# Side-chain swaps in a minibinder against a Fusarium O-methyltransferase

The target is an O-methyltransferase domain-containing protein from Fusarium oxysporum.

Target sequence: MAGYAKARPQWTEVYPYKERLGEDTDASAPWLVDVGGGLGHELLGLALENVPGRLVLQDLSAVIEEAKSSGNLPKIIEAIPHDFFTPQPAECKGAKTYFMRLILRDWPDAECATILSHLRDAMAKDYSRLLINETILRDVGAPWQLTSLDWTMMGMLVNRERAESQWRQILNDAGLKIIKIYYKGIKSVIEATLA

Starting binder: LMERLGLTPEERREFFELRSVLRKIVVDDDDPEDDAIVELAVVEYFAERQRAGIRERPPRAASLRTLLGRFRALRRRYRRR

The two are predicted to dock like this:
């Protein structure tokens, strides 16, 4: 469906990061860590802005090598190989923001619990925020593009998405709590902190 | 769909790893069609490994190279433009 591509906002259009993340930042730690951030596309817009602090891209070494070899990753972005199933490295502890886009939907609840436990352990109380940029089933208003997909593929998409109550459960179980969920179009940003 | 493959616990973990890595490389926007194509590519890859009787886990780079080829072929088939 041709209209889908136009209605897909960036997470910075969904979440008011300047208002929510712009004050009282600790320069000794990253301002934003893009956990599992792939080729770094979510940080490119931020690299052009005056952000409060350091931008870090985390992914597996093979993905970081691809991101660096592309020539499209600005030098201001620190690219650090990291497996999110392991504890956050010391240089990434106490970050103002941990950001995950389209990560947790790839994993069952048990694996998500492990990922979230390492983020919880890295977060600083009354300071750090976890942002999860995903589609929430109850808030998805647009039908999928049936003319572009068969029924089998649509079934796979629906079975992977989580409802808001499921998101609340996995976060609560990991010692986190949702502050607010921000919506725009079919996209959501879940803002969470230490419980 | 993955459940039909009868994967061992180790293969199940590998499935999730390869799907996650492939998605990060090829899906740079939030496109549900490309997400579904990634899933299908990984399912077909494991099905082919089973039919071929491959017992040893291939190096990750080789697996990703094969998966990228499958993704691109499937994308041409399922994307109309």

All structures and binding effects here are computed predictions, with no experimental test behind them.

## R12→E

The starting binder, our first template, has no reliable docking position. What does reversing a helix 1 charge with R12→E do?

Result: The swap is predicted to be neutral. The mutant is no easier to place, and the template stays.

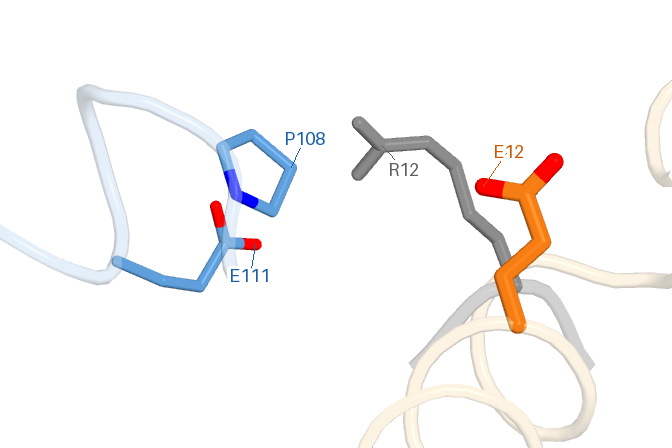
R12→E near target P108 and E111, with the old side chain gray, the new one orange and target residues blue. Here and below, any dashes link polar atoms that lie close in one sampled model; only those that persist from model to model count as bonds in the text.

## K24→R

Binder K24, also in helix 1, has no contacts that can be trusted. Does K24→R, which keeps the charge, matter?

Result: Predicted binding is far stronger, and this mutant becomes the template. R24 forms a salt bridge with target D59 and rests against G36 and I103. Arginine's reach and flat guanidinium group probably suit this combination of charge pairing and packing.

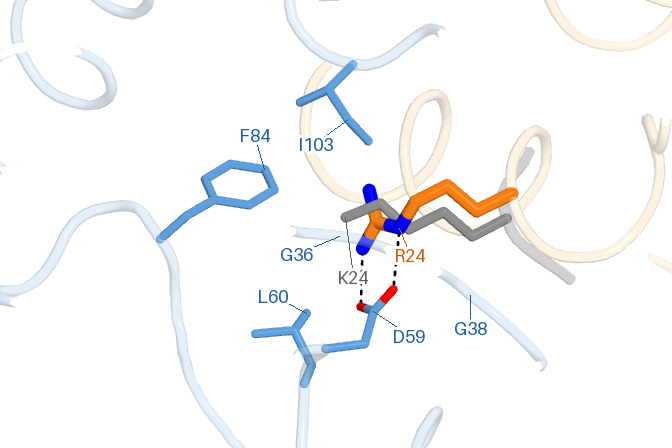
K24→R among target G36, D59 and I103.

## R13→G and E33→Y

Binder R13 in helix 1 grazes target F85 and W107, while E33 in helix 2 lies against target L149. What follows from R13→G with E33→Y?

Result: The mutant scores level with the template and is set aside. G13 has no lasting contact, while Y33 keeps target L149 and hydrogen-bonds to the Q145 backbone. A loss and a gain may cancel.

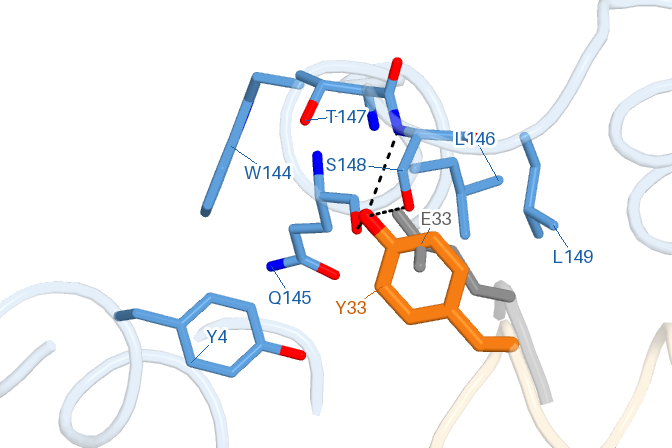
E33→Y beside target Q145 and L149.

## D35→E and R60→L

In helix 2, binder D35 pairs with target R105 and makes a backbone hydrogen bond to R160. In helix 3, binder R60 brushes target L60. How do D35→E and R60→L fare?

Result: Predicted affinity is higher, and both swaps are carried forward. The longer E35 forms salt bridges with target R105 and R160 and touches L157, while the new leucine nestles against target L60 and A62. Binder S20 also gains a hydrogen bond to target D106. Charge pairing, hydrophobic packing or both could be responsible.

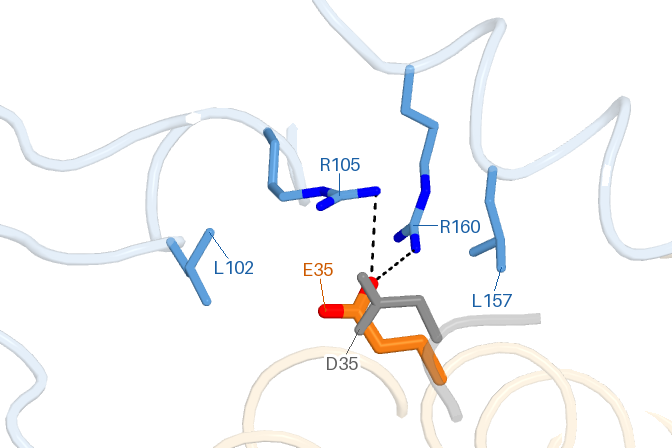
D35→E with target R105, L157 and R160.

## R19→E and R24→S

In helix 1, binder R19 hydrogen-bonds to the target D106 backbone and lies against the like-charged R160. Binder R24 pairs with target D59. What if R19→E and R24→S replace both?

Result: The mutant scores far below the template and can no longer be docked reliably. Losing the D59 salt bridge is a plausible cause, though R19→E may contribute.

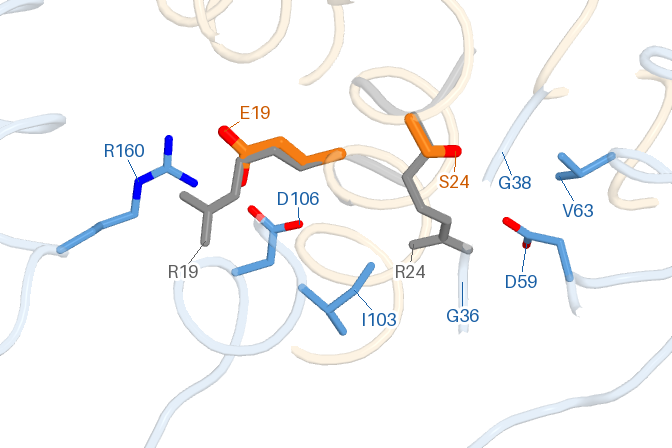
R19→E and R24→S laid onto the template's pose, near target D59, D106 and R160.

## R80→T

Binder R80, in the C-terminal loop, makes no persistent target contact. Does R80→T register?

Result: Predicted binding is about the same, so the template stands. T80 is equally unengaged, and a few packing contacts lapse elsewhere without evident cost.

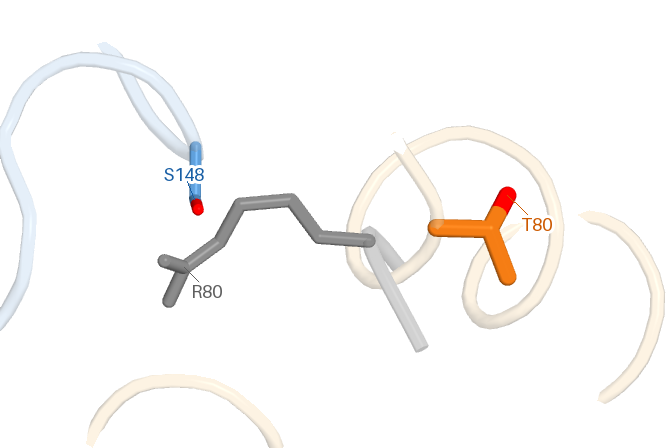
R80→T with target S148.

## L1→M

At the binder's other end, L1 leans on target M156. What does L1→M bring?

Result: The two designs tie in silico, and leucine stays. M1 also meets target M156, suggesting that either hydrophobic side chain serves.

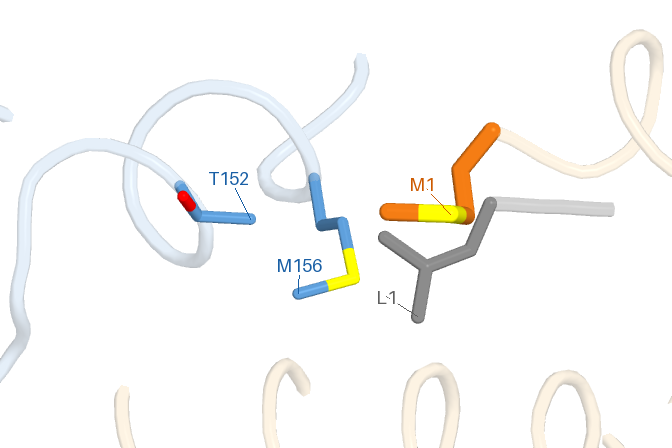
L1→M near target T152 and M156.

## P32→F

Binder P32 in helix 2 touches target M154. How is the larger ring of P32→F received?

Result: Predicted affinity hardly moves, and the swap is not kept. F32 touches the same methionine, so its extra bulk seems to add little.

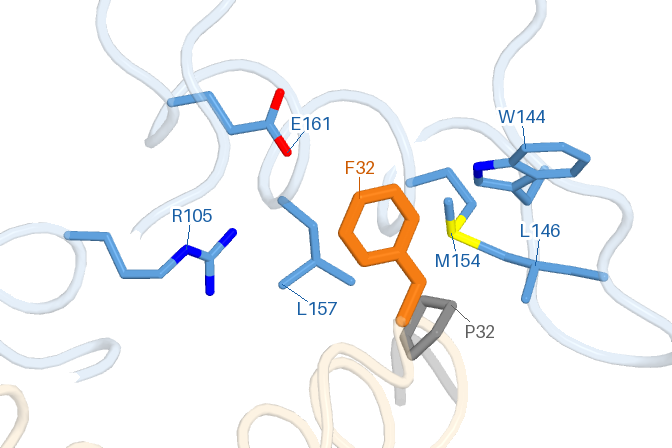
P32→F beside target W144, M154 and L157.

## D28→P and E33→D

Binder loop residue D28 hydrogen-bonds to target H41, and binder E33 rests on target L149. What happens with D28→P and E33→D?

Result: The pair is predicted to be beneficial and enters the template. P28 sits against target H41, with a backbone hydrogen bond to R101, while D33 only skims target T147, S148 and L149. Binder D30 gains a salt bridge with target R8 as binder D29 loses one with target R101. Proline may stiffen the loop in a useful shape, but neither swap is tested alone.

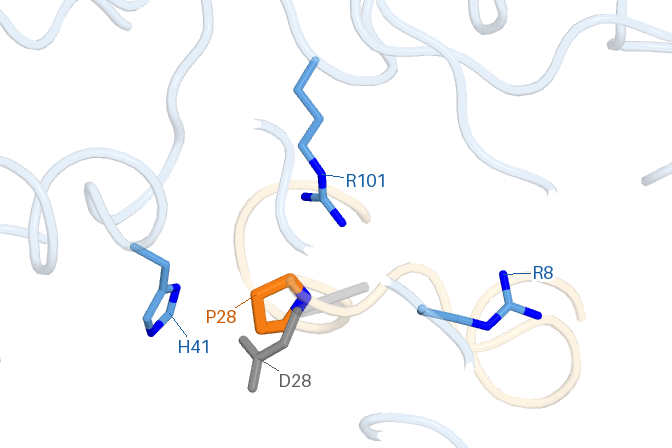
D28→P among target R8, H41 and R101.

## V26→P and D33→I

Binder V26 in helix 1 has no stable target partner, and D33 lightly contacts the target loop from T147 to L149. How does V26→P with D33→I compare?

Result: It greatly underperforms the template in silico. P26 finds no partner, I33 meets target L149, and the bridge from binder D30 to target R8 disappears. Proline could distort the helix, or isoleucine could unsettle the start of helix 2.

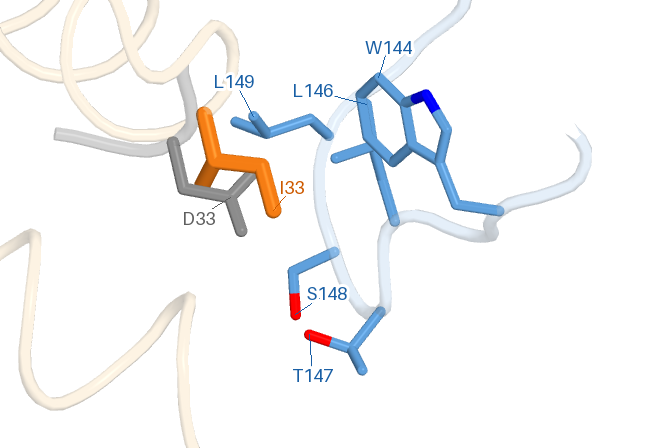
D33→I beside target T147, S148 and L149.

## R23→F

Binder R23 in helix 1 forms a salt bridge with target D106 and lies along L102, hydrogen-bonding to its backbone. What does R23→F do here?

Result: Predicted binding is much weaker. F23 still touches target L102 but can make neither polar interaction, which likely explains the drop.

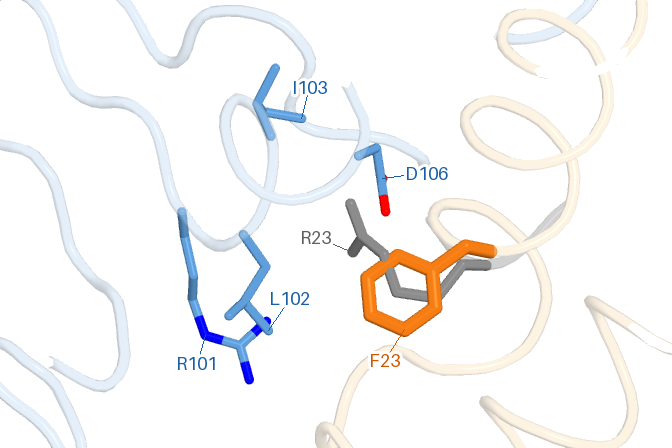
R23→F with target L102 and D106.

## P32→Q and D33→I

Binder P32 now rests on target Y4, while D33 skims the loop around target S148. What comes of combining P32→Q and D33→I?

Result: Predicted affinity is far lower, with no trustworthy docking position. D33→I has now appeared in two heavy losses, casting suspicion on it, but a second swap accompanies it each time.

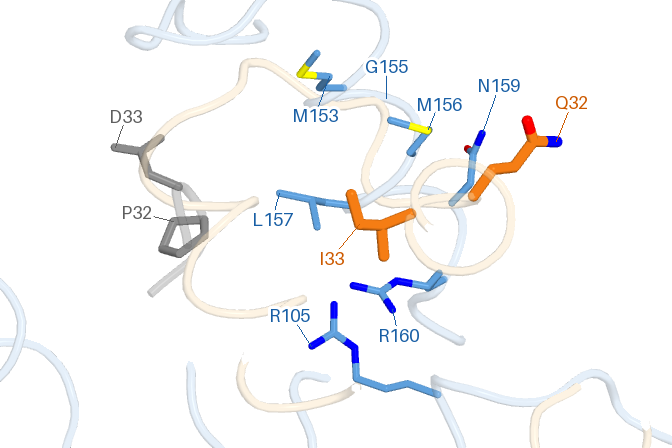
P32→Q and D33→I laid onto the template's pose, with target R105, M153 and L157.

## E35→Y and A36→L

In helix 2, binder E35 bridges target R105 and R160, and A36 touches target L149. How do the bulkier E35→Y and A36→L perform?

Result: The mutant scores about even with the template, which is retained. Y35 only grazes target R105 and D106, and L36 loses steady contact. A new salt bridge from binder D30 to target R105 may compensate.

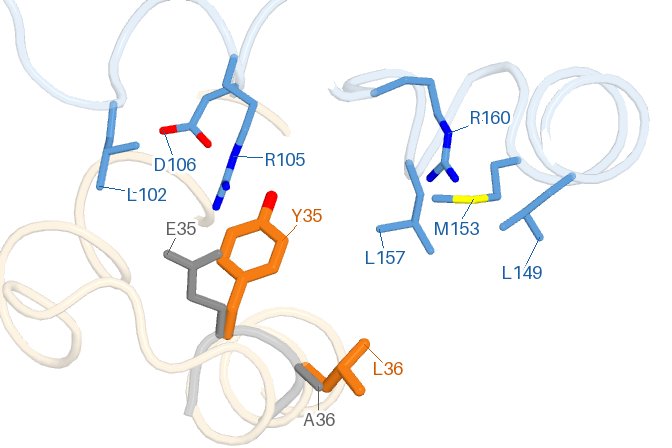
E35→Y and A36→L near target R105, L149 and R160.

## F16→E

Binder F16 in helix 1 lies against target W107 and P108. What is the effect of F16→E?

Result: The swap is predicted to be strongly deleterious. E16 keeps both neighbors but brings a negative charge close to target E111. Repulsion and lost aromatic packing probably outweigh a new salt bridge from binder R13 to that glutamate.

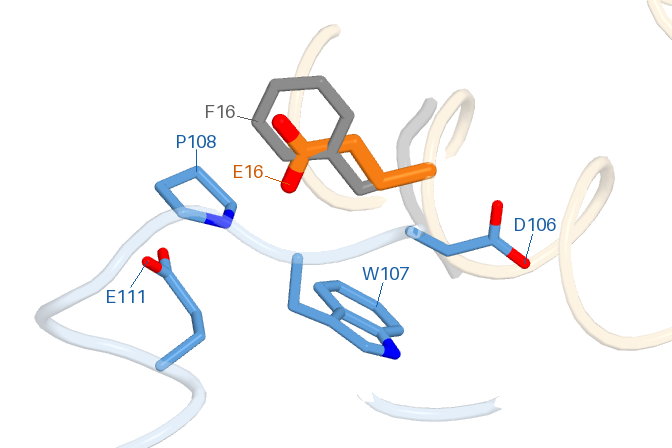
F16→E beside target W107, P108 and E111.

## D31→E and L60→D

Binder loop residue D31 has no regular target contact, whereas binder L60 meets target L60 and A62. Where do D31→E and L60→D lead?

Result: This mutant scores far below the template. Neither new residue engages the target. Aspartate is a poor match for the nonpolar patch, making L60→D the likelier cause, though it is not isolated.

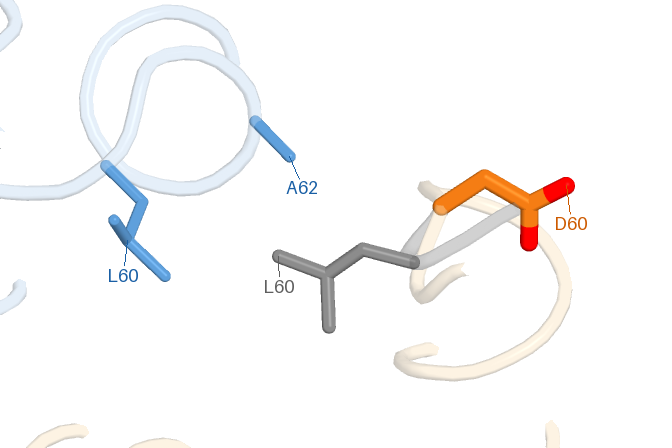
Binder L60→D with target L60 and A62.

## P28→Y

Binder P28 touches target H41 and bonds through its backbone to R101. How does the loop take P28→Y?

Result: Predicted affinity is lower. Y28 keeps both contacts, so they do not explain the decline. Binder D30 loses target R8, perhaps because the loop is looser without proline.

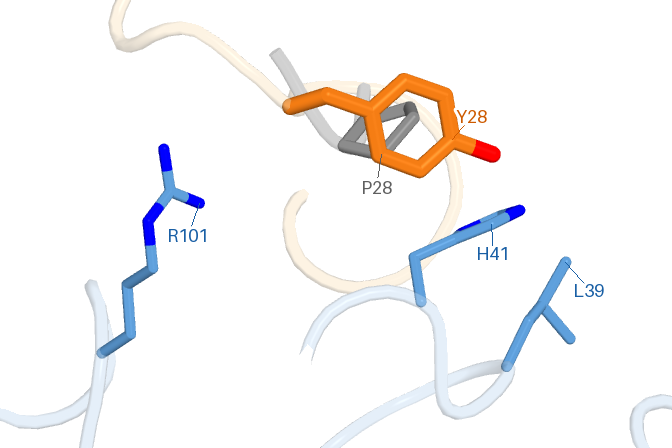
P28→Y near target H41 and R101.

## I25→F and D29→W

Binder I25 in helix 1 fits against target L39 and V63, and loop residue D29 brushes target R8 and R101. What about two aromatics, I25→F and D29→W?

Result: The mutant underperforms by a wide margin in silico. F25 keeps target V63 but trades L39 for E66, W29 reaches target Y4, and binder D30 again loses target R8. Either large ring may shift the loop.

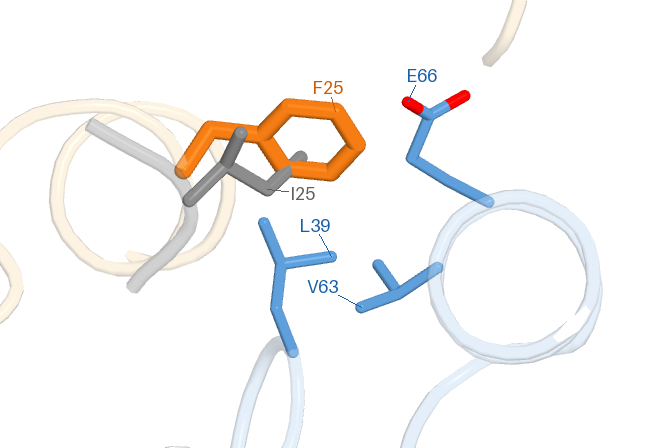
I25→F among target L39, V63 and E66.

## R24→K

Binder R24 pairs with target D59 and contacts G36 and I103. What does returning to lysine with R24→K do in this template?

Result: Predicted binding is weaker, so arginine stays. K24 keeps target D59 and I103 but touches G38 instead of G36, and binder I25 and L40 lose packing against target V63 and M153. Shape appears to matter beyond charge.

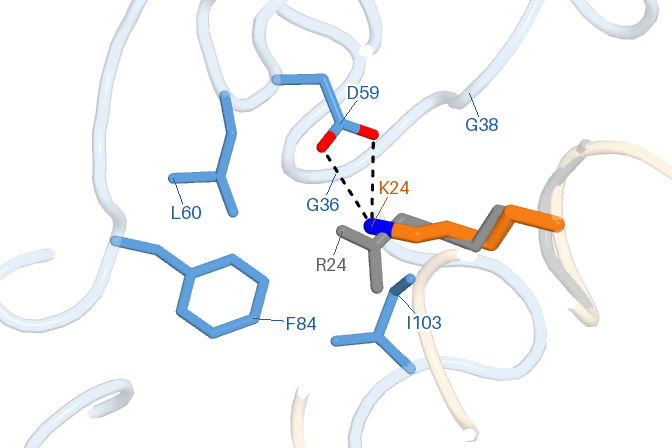
R24→K with target G36, G38, D59 and I103.

## What does this target want from a binder?

The best design carries K24→R, D28→P, E33→D, D35→E and R60→L. It scores far above the start, with a confidently modeled interface.

Final binder: LMERLGLTPEERREFFELRSVLRRIVVPDDDPDDEAIVELAVVEYFAERQRAGIRERPPLAASLRTLLGRFRALRRRYRRR

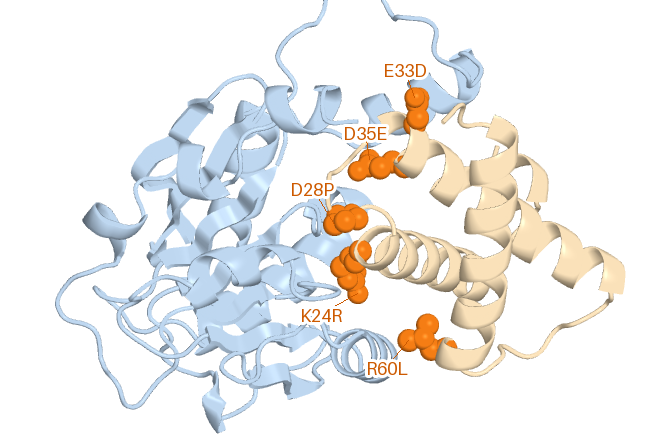
The final complex, with the target pale blue, the binder pale orange and side chains that differ from the start as orange spheres.

The predictions favor an interface centered on binder helix 1: an aromatic residue at 16 against target W107 and P108, arginine at 23 for target D106 and the L102 backbone, and arginine rather than lysine at 24 for target D59. In the following loop, they prefer proline to tyrosine at 28, beside target H41. Paired swaps suggest, less firmly, aliphatic side chains at binder 25 for target L39 and V63, and at binder 60 for target L60 and A62.

Acidic binder residues complement the target's basic ones: D30 reaches target R8 and K187, and E35 reaches target R105 and R160, although E35 appears replaceable. Binder positions 1 and 80 tolerate the swaps tried.

The predictions argue against an acid at binder 16 and against removing the polar contacts at 23. With blame shared between paired swaps, they also discourage phenylalanine at 25, proline at 26, tryptophan at 29, isoleucine at 33 and aspartate at 60.